# Fitting a nanobody to PTS sugar transporter subunit IIA

Let's begin with a histidine. It sat on a strand of our target, PTS sugar transporter subunit IIA, in a site that mixed hydrophobic side chains with arginines.

Here is the target: MRLSDLFGRKAFVLDLEATDRKGALRELVEAAKAAYGLTRLPVADVVDAIVAREKIGSTGLGRGVAIPHTKCETVKSVVGAFGRSAQGLDFNAVDGEPVYLLFLILASPAKEEEYMEARRCVAKAVLRPHFVKFARSARTPKEVEELFMEADEAAAPPKSADR

And here is the starting nanobody, our binder: EVQLQASGGGLVQAGGSLRLSCAASRSLSSGLIMGWYRQAPGKQRELVASIYLYGDTNYPDSVKGRFAISRDNAENTVYLQMNSLKPEDTAVYYCNTISFEIEHFWGQGTQVTVSS

The two are predicted to dock like this:
Amino acid sequence: MRLSDLFGRKAFVLDLEATDRKGALRELVEAAKAAYGLTRLPVADVVDAIVAREKIGSTGLGRGVAIPHTKCETVKSVVGAFGRSAQGLDFNAVDGEPVYLLFLILASPAKEEEYMEARRCVAKAVLRPHFVKFARSARTPKEVEELFMEADEAAAPPKSADR
Amino acid sequence: EVQLQASGGGLVQAGGSLRLSCAASRSLSSGLIMGWYRQAPGKQRELVASIYLYGDTNYPDSVKGRFAISRDNAENTVYLQMNSLKPEDTAVYYCNTISFEIEHFWGQGTQVTVSS
């Protein structure tokens, strides 16, 4: 699974306006709805499901990153939306610091394996120290897209892949 | 499925030390983030320490300099060294791991009691 395929440029919100978690999630879910033509996506219900999931255990991993995610029956595949907040958001992150980067994942209940792989894909990408720094400082959607493609190249198995 | 087993709690006098350990089952590869949380009676669960796969750590100010988290990725085990213990450190301590699928797994708590 490729980060650059999961998070397409049309689903980027590089200047989230909301100042709280729920508002930021609403903006990002709306962006996913628009980018993927999800005309039946129940935005309020999806946001509520994400917030409920966050209460079980925060997806704020520290170092300014969260990976909010949920399943939704009106989604036929696995889709992503990337959001950035300049002021930061209180996501109850593991390190107690604000979150600046949101990687939203919405998935069909029928796509459990792909849903798990999407979350792993993002988790591996954000472990790269340059990745988070560059995602925060990128000035254009093209720069973000190029960064995601670079992360995909780095994650590609070596010539003798063990899997 | 993941099972986390915490041990090393007990009764200790103020100023003393304890070392907690928590092993994840063999079925779980090394977690993305491992950590320790605590919950005193009538209070909410709070982070005590966390450690990333590659060794970066985080501590709240209340324990910084007194507690040290470490992990052994080969043994899939996380440790908490607690020094200079205070009565306010009295709580049930829980280990936690966050998988690469961003799922939280919790151990059963171990009681730490610090008497004056």

Numbering runs sequentially along each chain, with no antibody scheme, and every swap was in the binder. All structures and outcomes were computed, and none was confirmed by experiment.

## 1. L32S, D56T, I102R and H104N

Where L32S, D56T, I102R and H104N were made, predicted affinity fell steeply. In the starting binder, L32 touched target L61 and L127, and D56 formed a salt bridge with target R63. Over in CDR3, I102 nestled among target T59, L61, I67 and our histidine, H69, while H104 hydrogen-bonded to the backbone of target S58.

This candidate could not be placed reliably. A charged arginine may have suited that largely hydrophobic pocket poorly, but no swap was isolated.

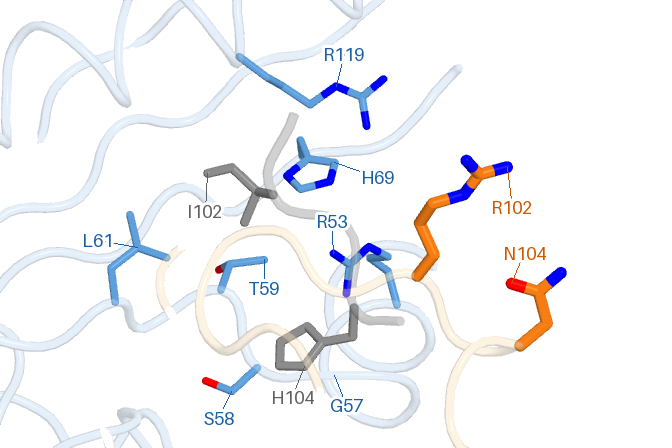
I102R and H104N laid onto the earlier pose, with old side chains gray, new ones orange, and target residues including S58, T59 and H69 blue. Each close-up shows one of several predicted models, with close polar atoms joined by dashes; the discussion ignores those that don't recur across predictions.

## 2. L32F, Y52H, D56P and I98V

What L32F, Y52H, D56P and I98V did to predicted binding was weaken it greatly. Binder positions 32 and 98 kept their contacts. But H52 lacked the tyrosine's hydrogen bond to the backbone of target L61, and P56 gave up the salt bridge to target R63. Those polar losses plausibly contributed.

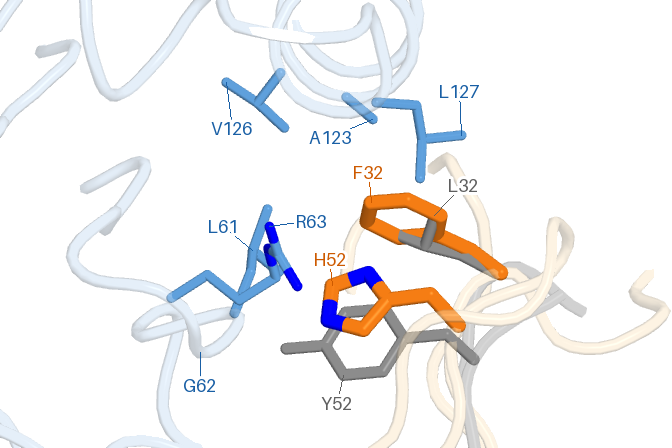
Y52H and L32F with target L61, R63 and L127.

## 3. I102M

The I102M candidate was predicted to be a worse binder than the running best, still our starting design. Methionine kept the backbone hydrogen bond to target R53 and touched target L61, I67 and H69, but let go of T59. Both side chains are hydrophobic, so isoleucine's compact, branched shape may have mattered.

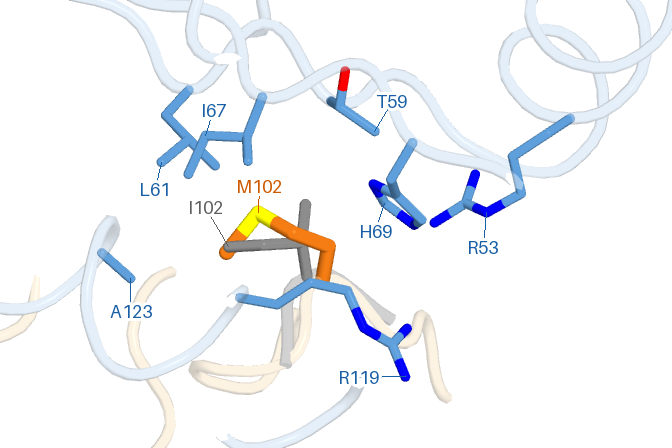
I102M among target T59, L61, I67 and H69.

## 4. I33W, E101Q, I102K and H104K

With I33W, E101Q, I102K and H104K, modelled binding came out far weaker than for the running best. Previously, binder I33 had rested on target L61, and E101 had paired with target R120. No trustworthy arrangement emerged afterwards. Removing an acid and adding two lysines beside target arginines could have caused repulsion.

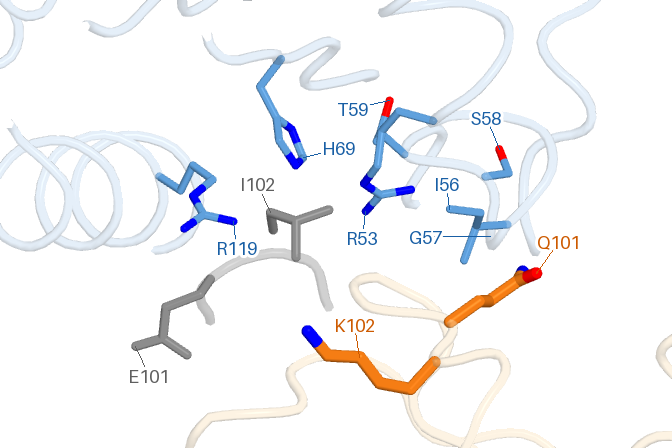
I102K and E101Q laid onto the earlier pose, with target R53, H69 and R119.

## 5. E101Y

Now, when it came to E101Y, predicted binding got better. Tyrosine surrendered the salt bridge to target R120, yet still lay against M116 and R120 and kept its backbone hydrogen bond to R119. An aromatic ring can cover methionine and the flat face of arginine, which may have outweighed the lost charge pair. We carried E101Y forward.

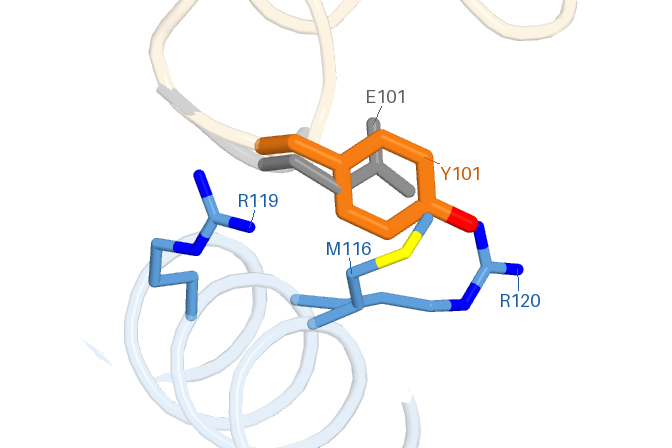
E101Y with target M116, R119 and R120.

## 6. H104P

Computed binding with H104P worsened. Histidine had touched target G57 and hydrogen-bonded to the backbone of S58. Proline met target R53, I56 and G57, but its side chain cannot form hydrogen bonds, and the extra packing apparently did not compensate.

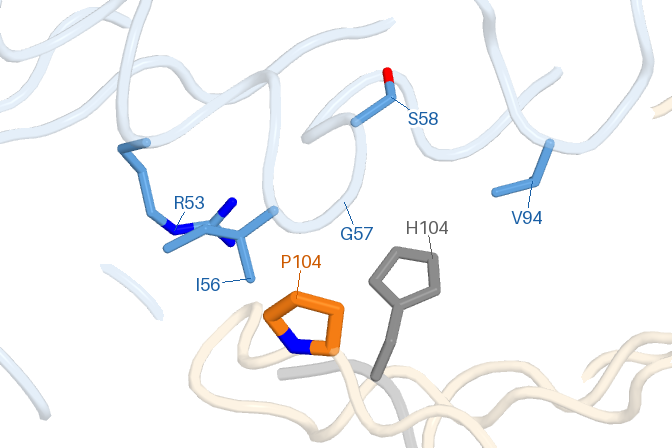
H104P with target R53, I56, G57 and S58.

## 7. D56I

Where D56I was made, predicted affinity dropped. Isoleucine still leaned on target R63, but the salt bridge vanished, as did a backbone hydrogen bond from binder T57 to that arginine. This suggested that R63 preferred an acidic partner.

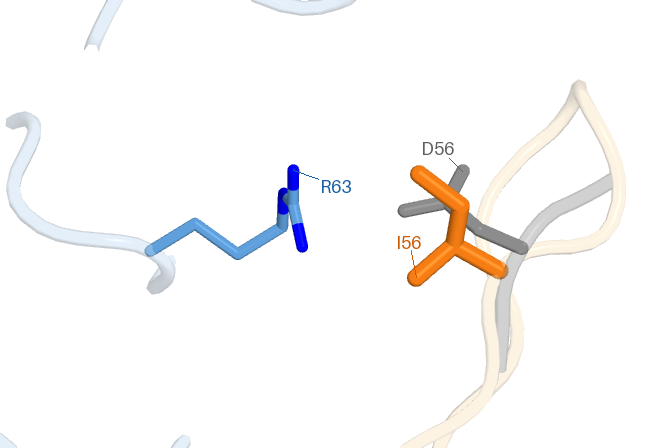
D56I with target R63.

## 8. F100N

What F100N did to modelled binding was leave it about as it was. Phenylalanine had lain along target R120 and K124, with a hydrogen bond between its backbone and that of R120. Asparagine kept only the packing against R120, so the ring seemed dispensable. The running best retained F100.

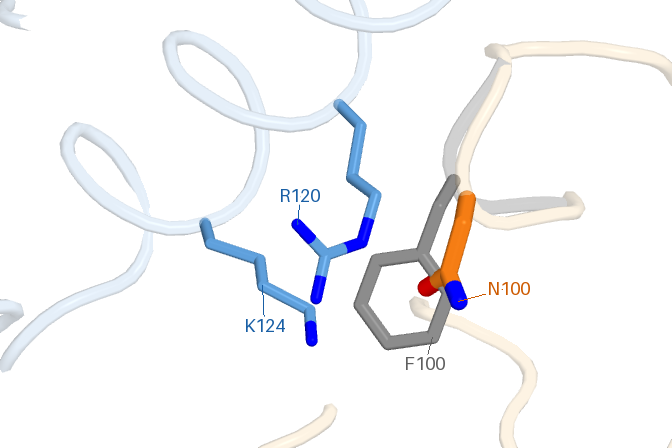
F100N with target R120 and K124.

## 9. Y52N, Y101E, I102L and H104N

The candidate with Y52N, Y101E, I102L and H104N was predicted to be a far worse binder than the running best. Both asparagines lost their predecessors' hydrogen bonds to the target backbone and most of their contact. Binder L102 reached target I67 and R119 but left T59. Binder E101 regained its salt bridge, though this undid an earlier gain. The cost may well have been shared.

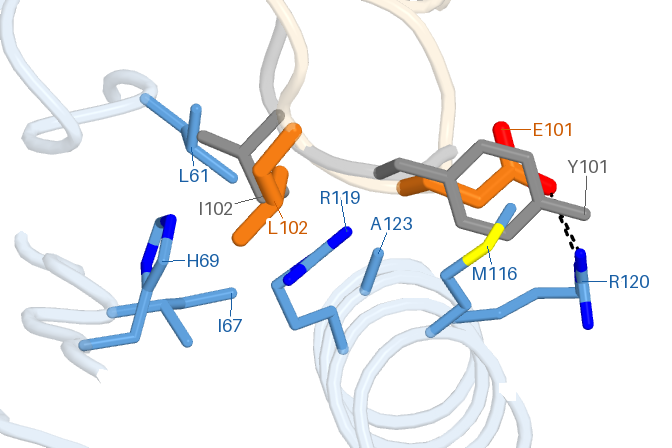
I102L and Y101E with target I67, H69, R119 and R120.

## 10. I102S

With I102S, predicted binding came out far weaker than for the running best. Serine held the backbone hydrogen bond to target R53 and still touched T59, but no longer reached L61 or H69. Binder F100 also lost its backbone bond to target R120. A small polar side chain probably left the pocket underfilled.

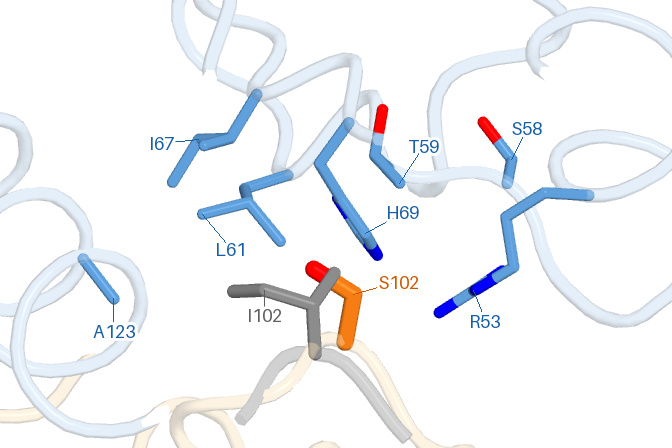
I102S among target R53, T59, L61 and H69.

## 11. L32I, Y52L, F100G and Y101W

Now, when it came to L32I, Y52L, F100G and Y101W, computed binding stayed about where it was. Binder I32 and L52 both left target L61 but still met L127. Binder G100 kept the backbone bond to target R120 without any side chain, and W101 covered target M116 and R119. That fitted the idea that a ring mattered more at 101 than at 100. None of these swaps was kept.

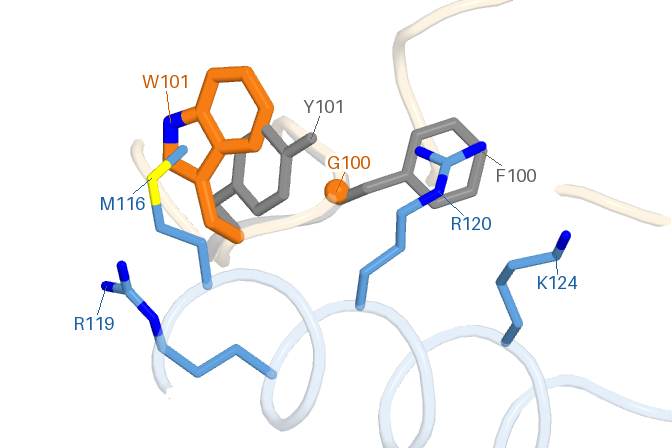
Y101W and F100G with target M116, R119, R120 and K124.

## 12. L32V, Y54L, F100Y and Y101I

Predicted binding with L32V, Y54L, F100Y and Y101I worsened sharply. The binder's smaller V32 lost target L61 and A123, and L54 lost a hydrogen bond to the backbone of target K124. Binder Y100 spread further along the target helix but dropped its backbone bond to R120, while I101 met target M116 and R119 without a ring. We could not separate these effects.

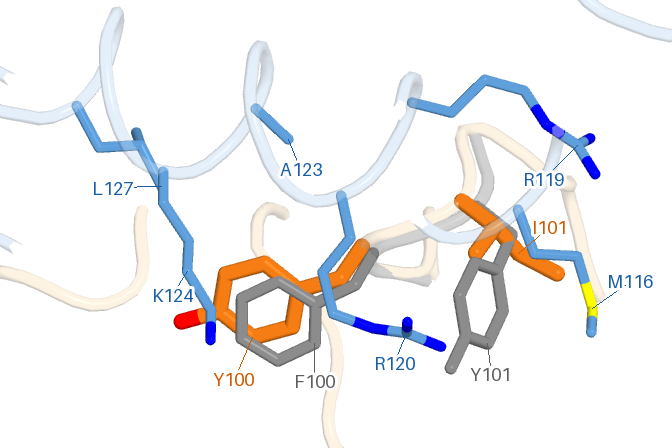
F100Y and Y101I with target M116, R120, K124 and L127.

## 13. L53Y, D56E, N58E and S99N

Where L53Y, D56E, N58E and S99N were made, predicted affinity climbed. Binder L53 had simply touched target K124, and tyrosine added a hydrogen bond to its backbone. Binder E56 preserved the salt bridge to target R63, and E58 added another where asparagine had only grazed it. Binder position 99 made no lasting contact either way.

The new polar bonds plausibly helped, although binder Y52 and Y54 lost bonds to the target backbone. All four swaps joined E101Y in the running best.

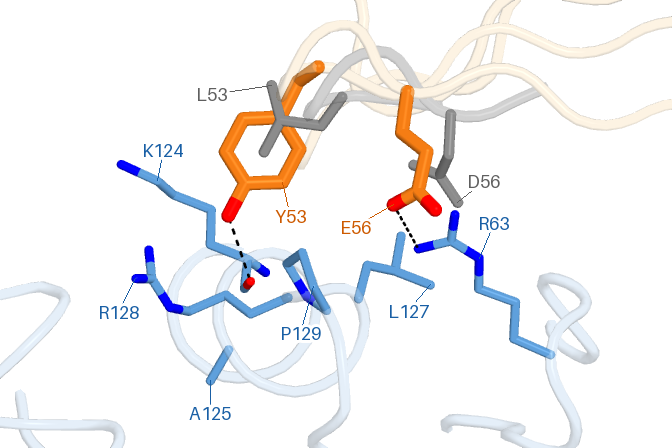
L53Y and D56E with target R63, K124 and L127.

## 14. G31F, M34L, Y54T and T57I

What G31F, M34L, Y54T and T57I did to predicted binding was strengthen it. Binder positions 31, 34 and 57 had no persistent target contact before or after. Binder T54 gave up the tyrosine's hydrogen bond and packing with target R128, and merely brushed L127 and P129. The contacts did not explain this gain. We carried all four forward.

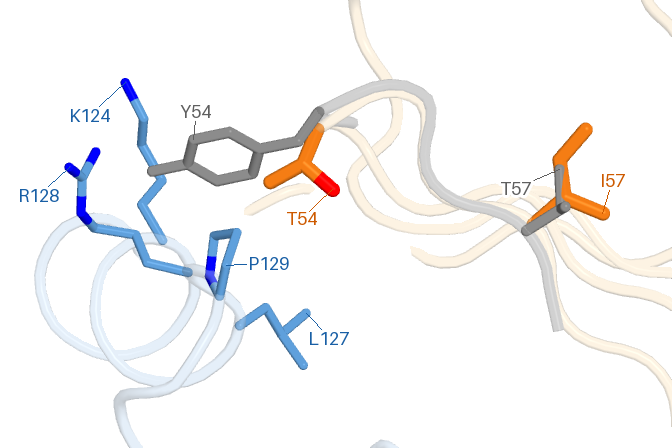
Y54T and T57I with target L127, R128 and P129.

## 15. I33E, Y52E, E58S and Y101D

The candidate with I33E, Y52E, E58S and Y101D was predicted to bind far worse than the running best, and its placement was uncertain. Acids replaced binder side chains that had covered target L61, L127 and M116, while E58S removed a partner of target R63. Even in an arginine-rich site, charge probably suited those hydrophobic spots poorly.

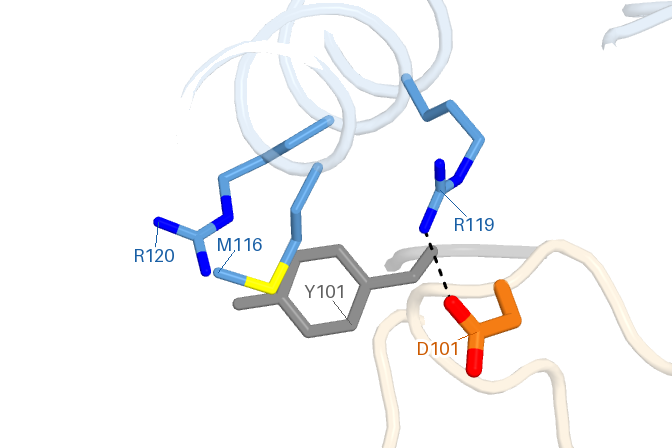
Y101D with target M116, R119 and R120.

## 16. Y52S, E58V, F100L and I102S

With Y52S, E58V, F100L and I102S, modelled binding came out weaker than for the running best. Binder S52 scarcely reached target R63 and L127, V58 lost the salt bridge, and L100 lost the backbone bond to target R120. Binder S102 withdrew from target I67 and H69, a likely contributor given how that swap had fared alone.

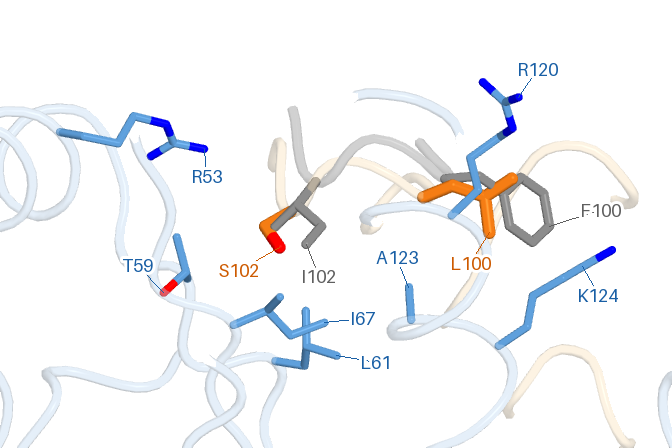
I102S and F100L with target T59, I67, R120 and K124.

## What the predictions favored

The overall best was candidate 14, predicted to bind far better than the start. It carried G31F, M34L, L53Y, Y54T, D56E, T57I, N58E, S99N and E101Y.

Here is its sequence: EVQLQASGGGLVQAGGSLRLSCAASRSLSSFLILGWYRQAPGKQRELVASIYYTGEIEYPDSVKGRFAISRDNAENTVYLQMNSLKPEDTAVYYCNTINFYIEHFWGQGTQVTVSS

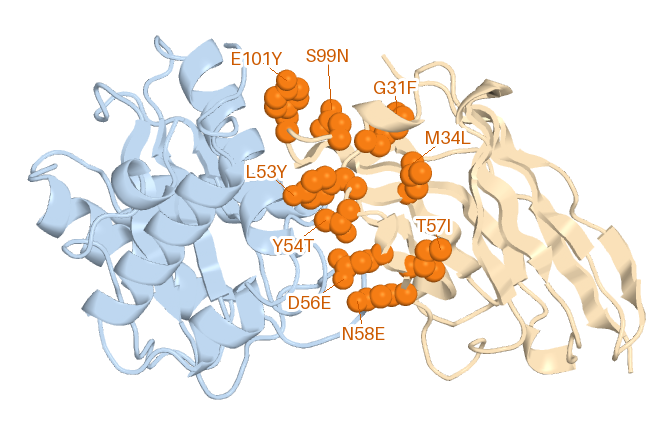
The final complex, with the target pale blue, the binder pale orange, and side chains that differ from the start as orange spheres.

So what did this target want? In the binder's CDR3, the predictions favored isoleucine at 102, against target T59, I67 and H69, where even methionine fell short. They preferred tyrosine to glutamate at 101, over target M116 and R120, and a hydrogen-bonding histidine to proline at 104. Position 100 seemed more forgiving.

In CDR2, they favored an acid at 56 facing target R63. Another acid at 58 and a tyrosine at 53, reaching target K124, were supported only as part of a group. The best design also kept binder L32, I33 and Y52 over the hydrophobic patch formed by target L61, A123 and L127.

The predictions argued against a small polar residue at 102, and against losing the salt bridge at 56 or the hydrogen bond at 104. Less firmly, because those swaps came in groups, they argued against positive charge at 102 and acids over the target's hydrophobic patch.